Engineer: The target is a BolA family transcriptional regulator from Alphaproteobacteria: MNAKIKISTSIEQKLKKEFSPIKLIIQDVSEMHRGHAGFKEGGESHFIIKIKSNFFKNMNKLQIHRSINEVLNEEWANGVHSISIQTEF

The starting binder is a nanobody, numbered sequentially along its chain: QVQLVESGGGSVQAGGSLRLSCAASGYIDSIATMGWFRQAPGKEREGVAALNVYQGSTYYADSVKGRFTVSLDNAKNTVYLQMNSLKPEDTALYYCAAGTWQTREPLSPGEYDYWGQGTQVTVSA

Predicted starting complex, target first:
Amino acid sequence: MNAKIKISTSIEQKLKKEFSPIKLIIQDVSEMHRGHAGFKEGGESHFIIKIKSNFFKNMNKLQIHRSINEVLNEEWANGVHSISIQTEF
Amino acid sequence: QVQLVESGGGSVQAGGSLRLSCAASGYIDSIATMGWFRQAPGKEREGVAALNVYQGSTYYADSVKGRFTVSLDNAKNTVYLQMNSLKPEDTALYYCAAGTWQTREPLSPGEYDYWGQGTQVTVSA
């Protein structure tokens, strides 16, 4: 049976698979956006993603952001409203 | 810290054009979205136009589609709003905004982290 996976779990699985990150932190910050556009009860609308990976070593910031968004195409389609991607932390 | 400074506002007769500029400075490497908002007296601030910095996608309120164009000059870290065929109802204080978020609703003010002080646009009949 194809169970409903939390969007945060799907993001984690996909980013681990594609980028083998040295560090990956995914924060669902949807509650901080209550009352704003895109807020949805139950969360999973607004994410901060902090990721470090050797795959990014020779990429500029534009290339990094585009590659991550391409991997997360389905999550954007399935209810994610906003993502902030941070690669320097 | 990101600082945003708008310029280019002024008075123009209906049917005229203006180009607004917004120069961004400070720690701008994290900015994913830039937008233009406006607020007329007694009204809520509303989204006018926005641009995704990474994908180049542009977004417009229905009331300005076909008349306004948002663009970005990365070399100058400056976003522009070209406003053509201006109408008296376009009269407002226009704000530049920037955020670290890529978002499905780039015309929503809640998605923006930094704001300019605004530049006045007045369109007379």
């Amino acid at each position: 049976m194809n169970a409903k996976i939390k969007i945060s779990t799907s993001i984690e699985q996909k980013l681990k698979k594609e980028f083998s990150p040295i560090k990956l932190i995914i924060q669902d910050v949807s509650e901080m956006h209550r009352g704003h556009a895109g807020f949805k009860e139950g969360g999973e609308s607004h994410f901060i993603i902090k990721i470090k990976s050797n795959f990014f070593k020779n990429m500029n910031k534009l290339q990094i952001h585009r590659s991550i968004n391409e991997v997360l195409n389905e999550e954007w389609a399935n209810g994610v409203h906003s993502i902030s991607i941070q690669t320097e932390f | 810290q990101v600082q945003l400074v708008e310029s280019g506002g002024g008075s123009v007769q209906a049917g005229g054009s203006l180009r607004l500029s917004c120069a961004a400075s400070g720690y701008i490497d994290s900015i994913a979205t830039m937008g233009w908002f406006r607020q007329a007296p007694g009204k809520e601030r509303e989204g006018v136009a926005a641009l995704n910095v990474y994908q180049g996608s542009t977004y417009y309120a229905d009331s300005v589609k076909g008349r306004f164009t948002v663009s970005l000059d990365n070399a100058k870290n400056t976003v522009y709003l070209q406003m053509n065929s201006l109408k008296p109802e376009d009269t407002a204080l226009y704000y530049c905004a920037a955020g670290t978020w890529q978002t499905r609703e780039p015309l929503s003010p809640g998605e923006y982290d930094y704001w300019g002080q605004g530049t006045q646009v007045t369109v007379s009949a």

Analyst: All structures and changes in binding here are computed, not measured.

Engineer: The first mutant is W101→F + G110→V, in the binder's CDR3. W101 lies against target V29, H33, F47, I48 and S82 through S84, while G110 grazes H33 and H36. Does the pair leave binding intact?

Analyst: No, it is predicted to impair binding, and no reliable pose emerges. Valine may crowd a spot suited to glycine, but either edit could be responsible. The starting design remains the parent, our best so far.

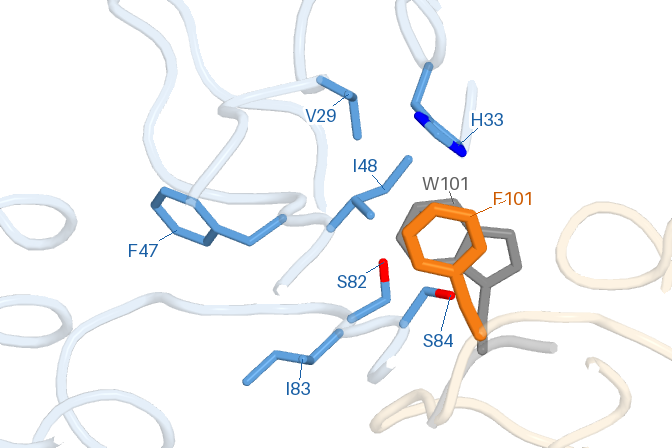
W101→F is shown with the old side chain gray, the new one orange and target residues, including V29, F47 and I48, blue. Dashes in these pictures mark polar contacts in a single prediction; the discussion ignores those that don't recur across predictions.

Engineer: Any binding penalty from T100→R + W101→F? Binder T100 makes a backbone hydrogen bond to target S84, beside W101's patch.

Analyst: None; the prediction is a bonus, and this becomes the parent. R100 keeps that bond, and F101 covers the same patch except F47, although binder Y54 loses its backbone bond to target R66. A smaller ring seems sufficient, but the contacts don't explain the gain.

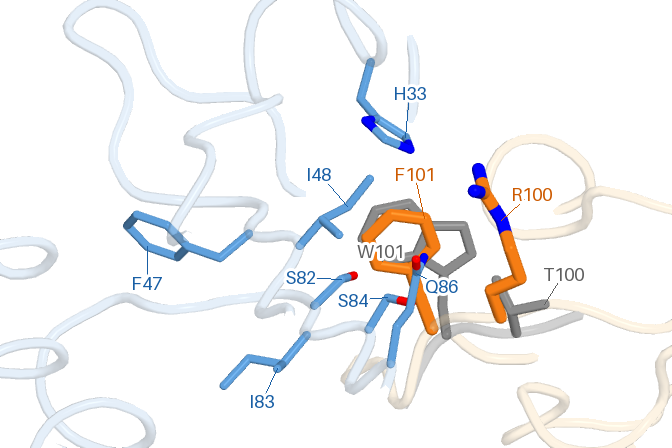
W101→F and T100→R are shown with target I48, S84 and Q86.

Engineer: Binder Y54, in CDR2, rests on the target helix at K61, L62 and H65, and E111, in CDR3, hydrogen-bonds to target H46 and S82. After Y54→N + E111→S, how well does it bind?

Analyst: Probably far less well, with no dependable pose. Both side chains shrink, plausibly giving up helix packing and polar reach together. The parent stays.

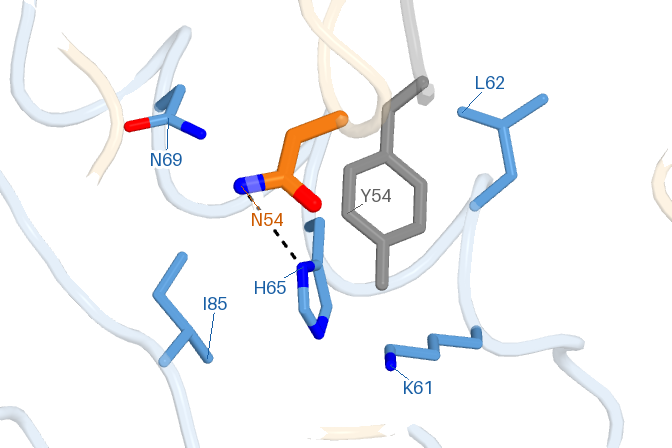
Y54→N is shown with target K61, L62 and H65.

Engineer: What's the verdict on R104→K? This CDR3 arginine packs against target W76 and H81 and hydrogen-bonds to the backbone of W76, V80 and H81.

Analyst: Favorable: stronger predicted binding, so it carries forward. Lysine keeps those contacts, and binder D29 gains a salt bridge to target K61. A compact amine may suit the backbone carbonyls, though the local contacts show no clear advantage.

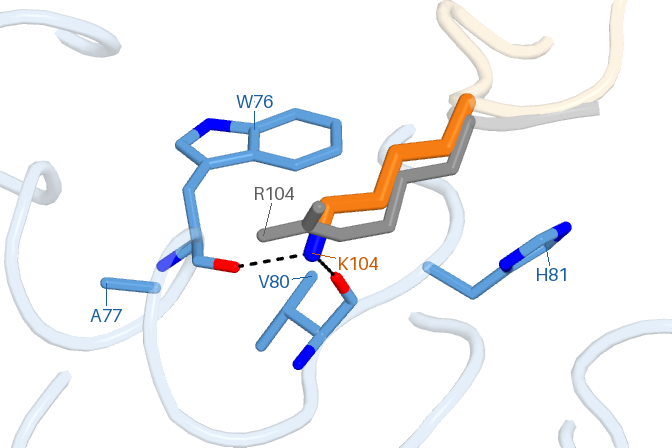
R104→K is shown with target W76, V80 and H81.

Engineer: Suppose I say F101→H + G110→D would impair recognition. True? Binder F101 covers the target's V29 and I48 patch, and G110 skims H33 and H36.

Analyst: True, predicted recognition falls sharply and no convincing pose remains, so both are dropped. Histidine may be too polar for that patch, or aspartate may fit poorly in glycine's place.

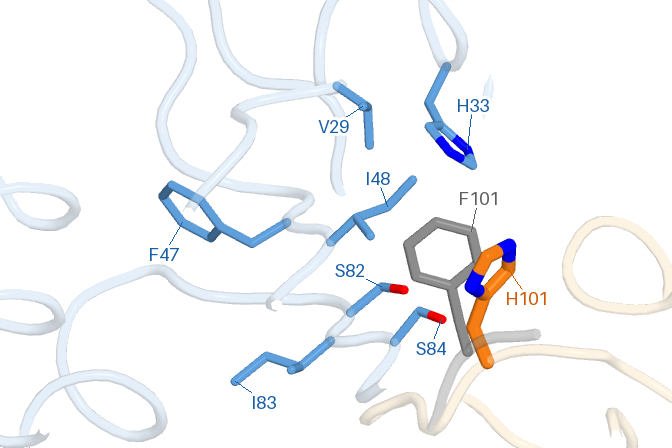
F101→H is shown with target V29, H33 and I48.

Engineer: Does D29→N + F101→Y leave binding intact? Binder D29, in CDR1, has a salt bridge and backbone bond to target K61 but sits near negatively charged E88. F101 covers its usual patch.

Analyst: No, the predicted loss is large and the pose uncertain, so we keep the parent. Asparagine cannot form the salt bridge, and tyrosine may bury a hydroxyl without a partner. Either could matter.

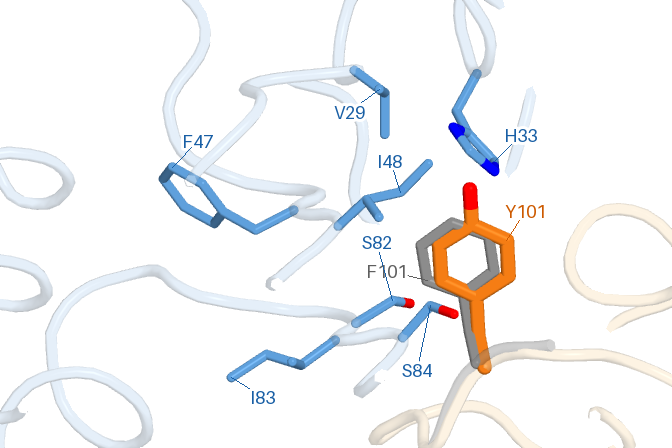
F101→Y is shown with target V29, I48 and S84.

Engineer: Any penalty from Q102→N + T103→N in CDR3? Q102 hydrogen-bonds to target N69, packs on W76 and pairs backbones with I83. T103 hydrogen-bonds to target S82.

Analyst: Yes, a heavy predicted penalty, and neither is kept. N102 holds W76 and I83 but loses N69, probably because it is shorter. N103 touches S82 without bonding, and binder D29 loses its backbone bond to K61. Polarity alone seems insufficient without the right geometry.

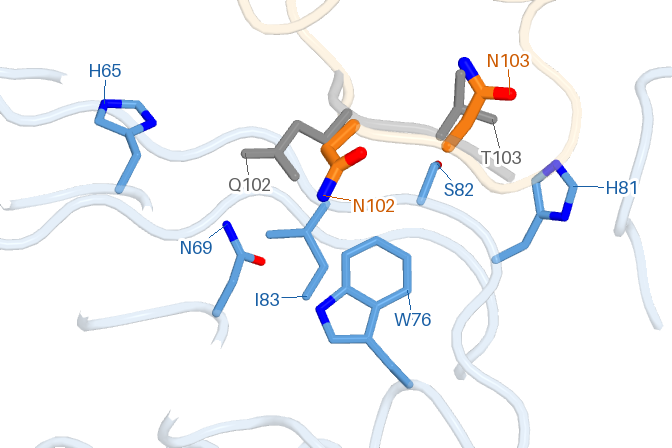
Q102→N and T103→N are shown with target N69, W76 and S82.

Engineer: Binder S30, in CDR1, has no lasting target contact, and E111 bonds to target H46 and S82. After S30→D + E111→D, how well does it bind?

Analyst: Probably better, making this the parent. D30 forms a salt bridge with target K61, hydrogen-bonds to H65 and T87, and packs on Q86, while binder D29 gives up its bonds to K61. D111 trades H46 for H33 and keeps S82. Binder Y54 gains a bond to H65, and T103 switches from S82 to H81. D30's network is the likelier cause, though it isn't isolated here.

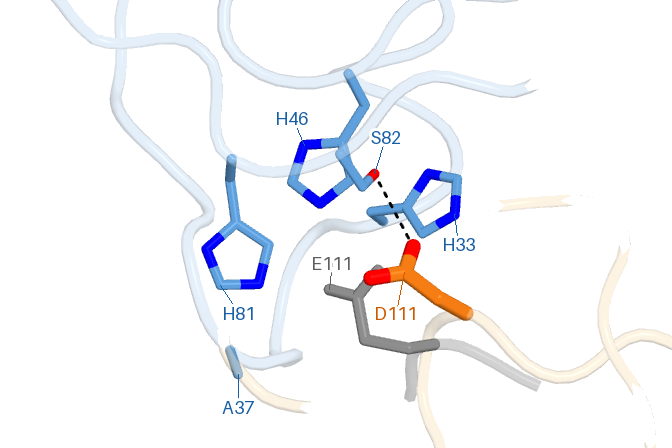
E111→D is shown with target H33, H46 and S82.

Engineer: What's the verdict on I28→T + D111→E? Binder I28, in CDR1, makes no steady contact, and D111 bonds to target H33 and S82.

Analyst: Indifferent: no real predicted change, so the parent stands. T28 stays clear of the target, E111 returns to H46 and S82, and binder D30 loses its bonds to H65 and the T87 backbone. Either acid seems workable at 111, each finding a histidine.

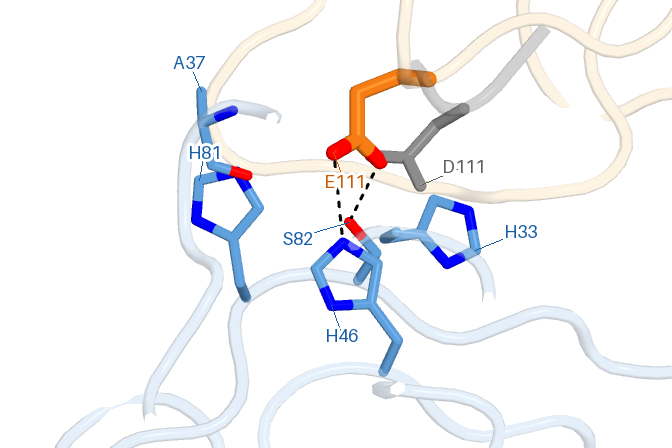
D111→E is shown with target H33, H46 and S82.

Engineer: Would D29→S + D111→S impair recognition? Binder D29 now touches target K61 and the like-charged E88, while D111 holds H33 and S82.

Analyst: Yes, in the prediction, so we leave it behind. S29 bonds to K61 and E88, but S111 has no steady contact, and binder D30 loses its bonds to H65 and T87. Those losses probably outweigh any relief from charge repulsion.

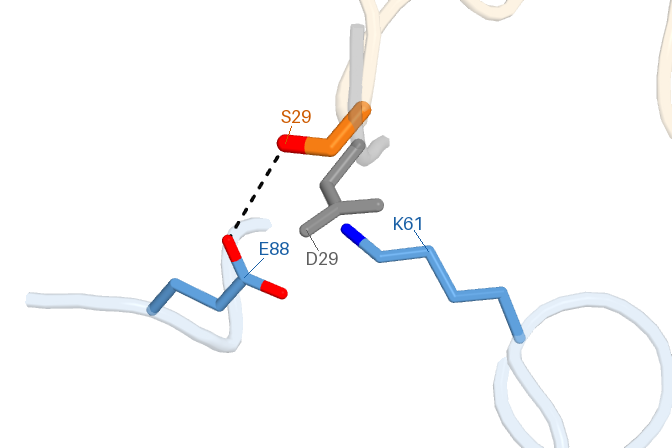
D29→S is shown with target K61 and E88.

Engineer: Does Y54→G + F101→K leave binding intact? Binder Y54 lies along the target helix, bonding to H65, and F101 covers V29 and I48.

Analyst: No, modelled binding is far weaker, with no trustworthy pose, and the parent is unchanged. Both rings disappear: glycine offers nothing to pack, and lysine brings charge to a partly hydrophobic surface.

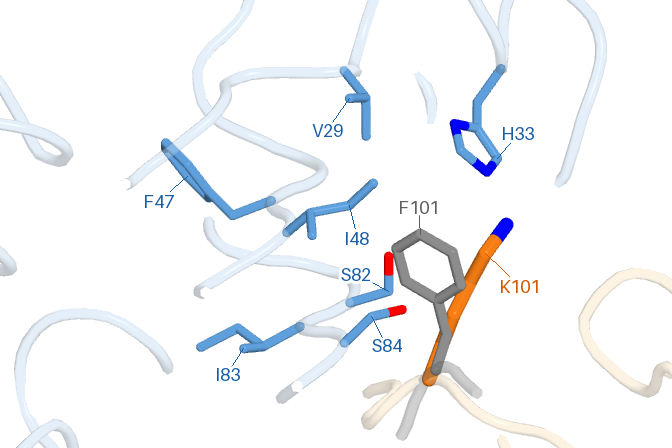
F101→K is shown with target V29, F47 and I48.

Engineer: Any penalty from D30→A + G110→P? Binder D30 engages target K61, H65, Q86 and T87, and G110 now has a backbone bond to H33.

Analyst: Yes, a predicted penalty, so neither stays. A30 makes no steady contact. P110 packs on target H36, but the H33 bond goes, as do binder D111's bond to H33 and Y54's to H65. Losing the carboxylate probably hurts, and proline, rigid and lacking a backbone NH, may add to it.

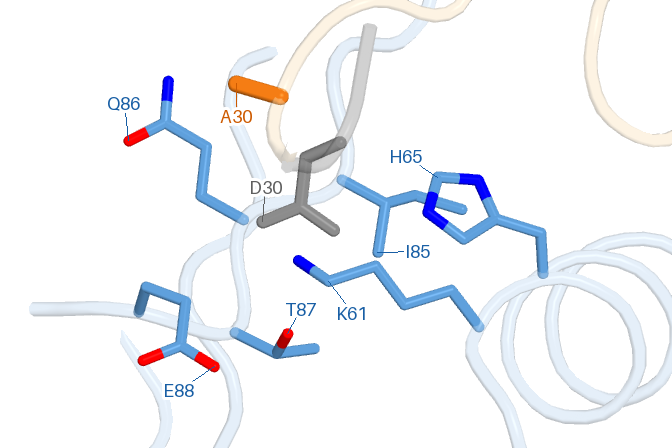
D30→A is shown with target K61, H65 and T87.

Engineer: After F101→S + D111→H, how well does it bind? These replace the binder's ring on target V29 and I48 and its acid at H33 and S82.

Analyst: Probably much less well, so the parent holds. S101 touches only S84, and H111 merely brushes H33, H46 and S82. Binder Q102 also loses N69, and D30 loses its H65 bond. Serine likely leaves the patch uncovered, while histidine substitutes poorly for an acid.

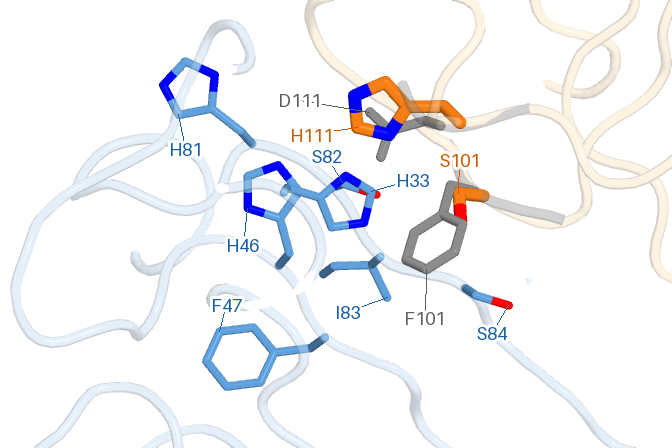
F101→S and D111→H are shown with target H33, S82 and S84.

Engineer: What's the verdict on Y27→F + I28→T? Neither CDR1 residue has a steady target contact.

Analyst: Favorable: much stronger predicted binding, and a new parent. F27 still makes no steady contact, T28 just grazes target E88, and binder D29 stops packing on K61. The contacts don't explain the gain. The edits might settle the loop carrying D30, but neither can be credited alone.

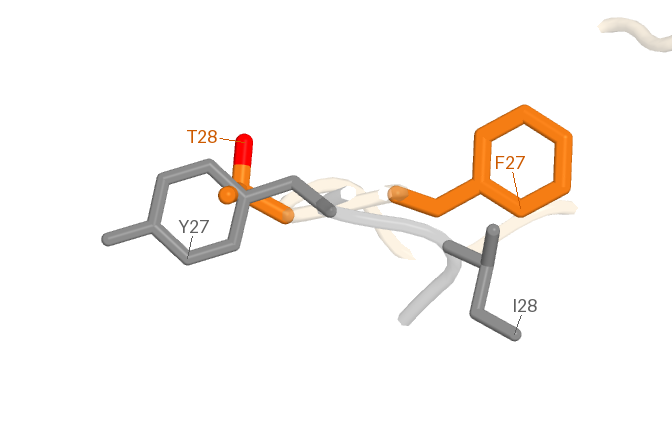
Y27→F and I28→T are shown, with no target residue close enough to draw.

Engineer: Binder T28 only brushes target E88. I claim T28→S would impair recognition. True?

Analyst: Not true; predicted recognition stays steady, and we retain T28. Serine brushes E88 too, so threonine's methyl group seems to matter little.

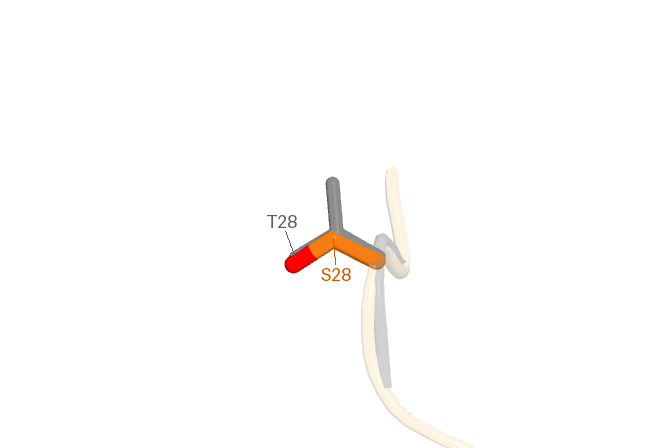
T28→S is shown, with no target residue near enough to appear.

Engineer: Does R100→W leave binding intact? Binder R100's contact is a backbone hydrogen bond to target S84.

Analyst: No, predicted binding drops steeply, so arginine stays. W100 loses that bond and only skims target I83, S84 and I85. Threonine and arginine both allow the bond, suggesting that the bulky ring displaces the backbone.

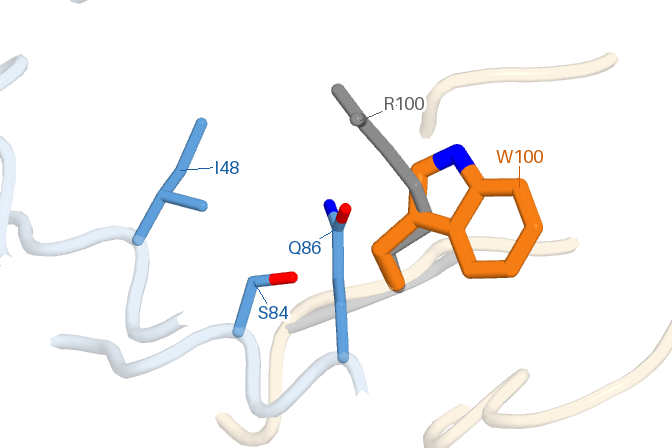
R100→W is shown with target I48, S84 and Q86.

Engineer: Any penalty from D30→S? Binder D30 has a salt bridge to target K61 and bonds to H65, Q86 and T87, although E88 is nearby.

Analyst: Yes, a large predicted penalty, and D30 stays. Serine makes only glancing contact with target K61, H65 and I85. This single edit isolates the aspartate's importance, probably because its charge and reach tie the target helix to the region around T87.

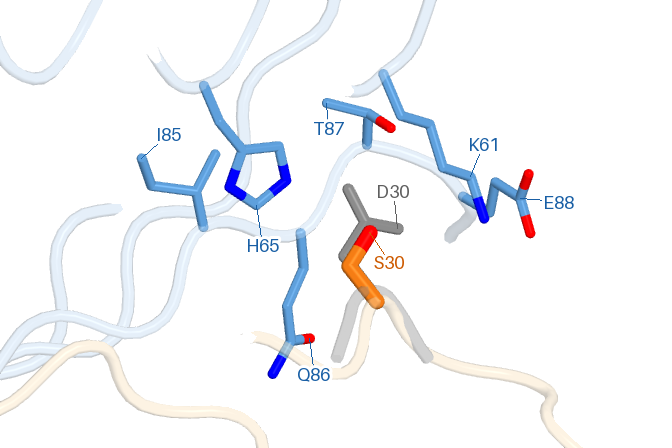
D30→S is shown with target K61, H65 and T87.

Engineer: Which design comes out best?

Analyst: The one carrying Y27→F + I28→T + S30→D + T100→R + W101→F + R104→K + E111→D. It is predicted to bind far better than the start, with a confidently modelled interface: QVQLVESGGGSVQAGGSLRLSCAASGFTDDIATMGWFRQAPGKEREGVAALNVYQGSTYYADSVKGRFTVSLDNAKNTVYLQMNSLKPEDTALYYCAAGRFQTKEPLSPGDYDYWGQGTQVTVSA

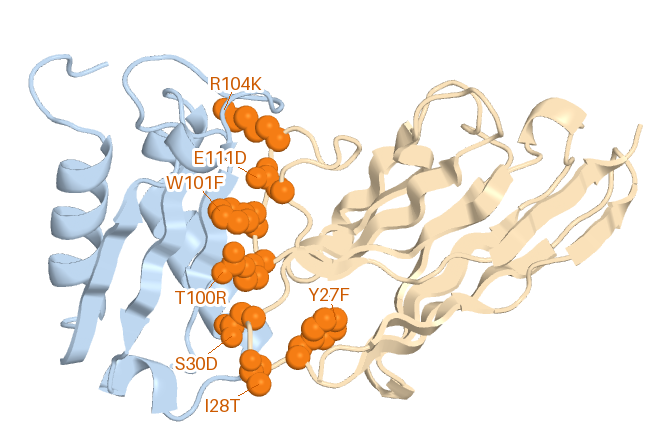
The final complex shows the target in pale blue, the binder in pale orange and side chains that differ from the start as orange spheres.

Engineer: What does this target want from a binder?

Analyst: The predictions favor aspartate at binder position 30, facing target K61, H65 and T87, and an aromatic at 54 along the same helix. In CDR3, they favor an intact backbone bond from 100 to S84, phenylalanine at 101 over V29 and I48, glutamine at 102 reaching N69, threonine at 103 beside H81 and S82, lysine at 104 against W76, and either acid at 111. Phenylalanine at 27 with threonine or serine at 28 is also favored, for unclear reasons.

They argue most directly against serine at 30 and tryptophan at 100. On the weaker evidence of paired edits, they also discourage polar or charged replacements at 101, shrinking 54 or 102, replacing glycine 110, and removing the acid at 111.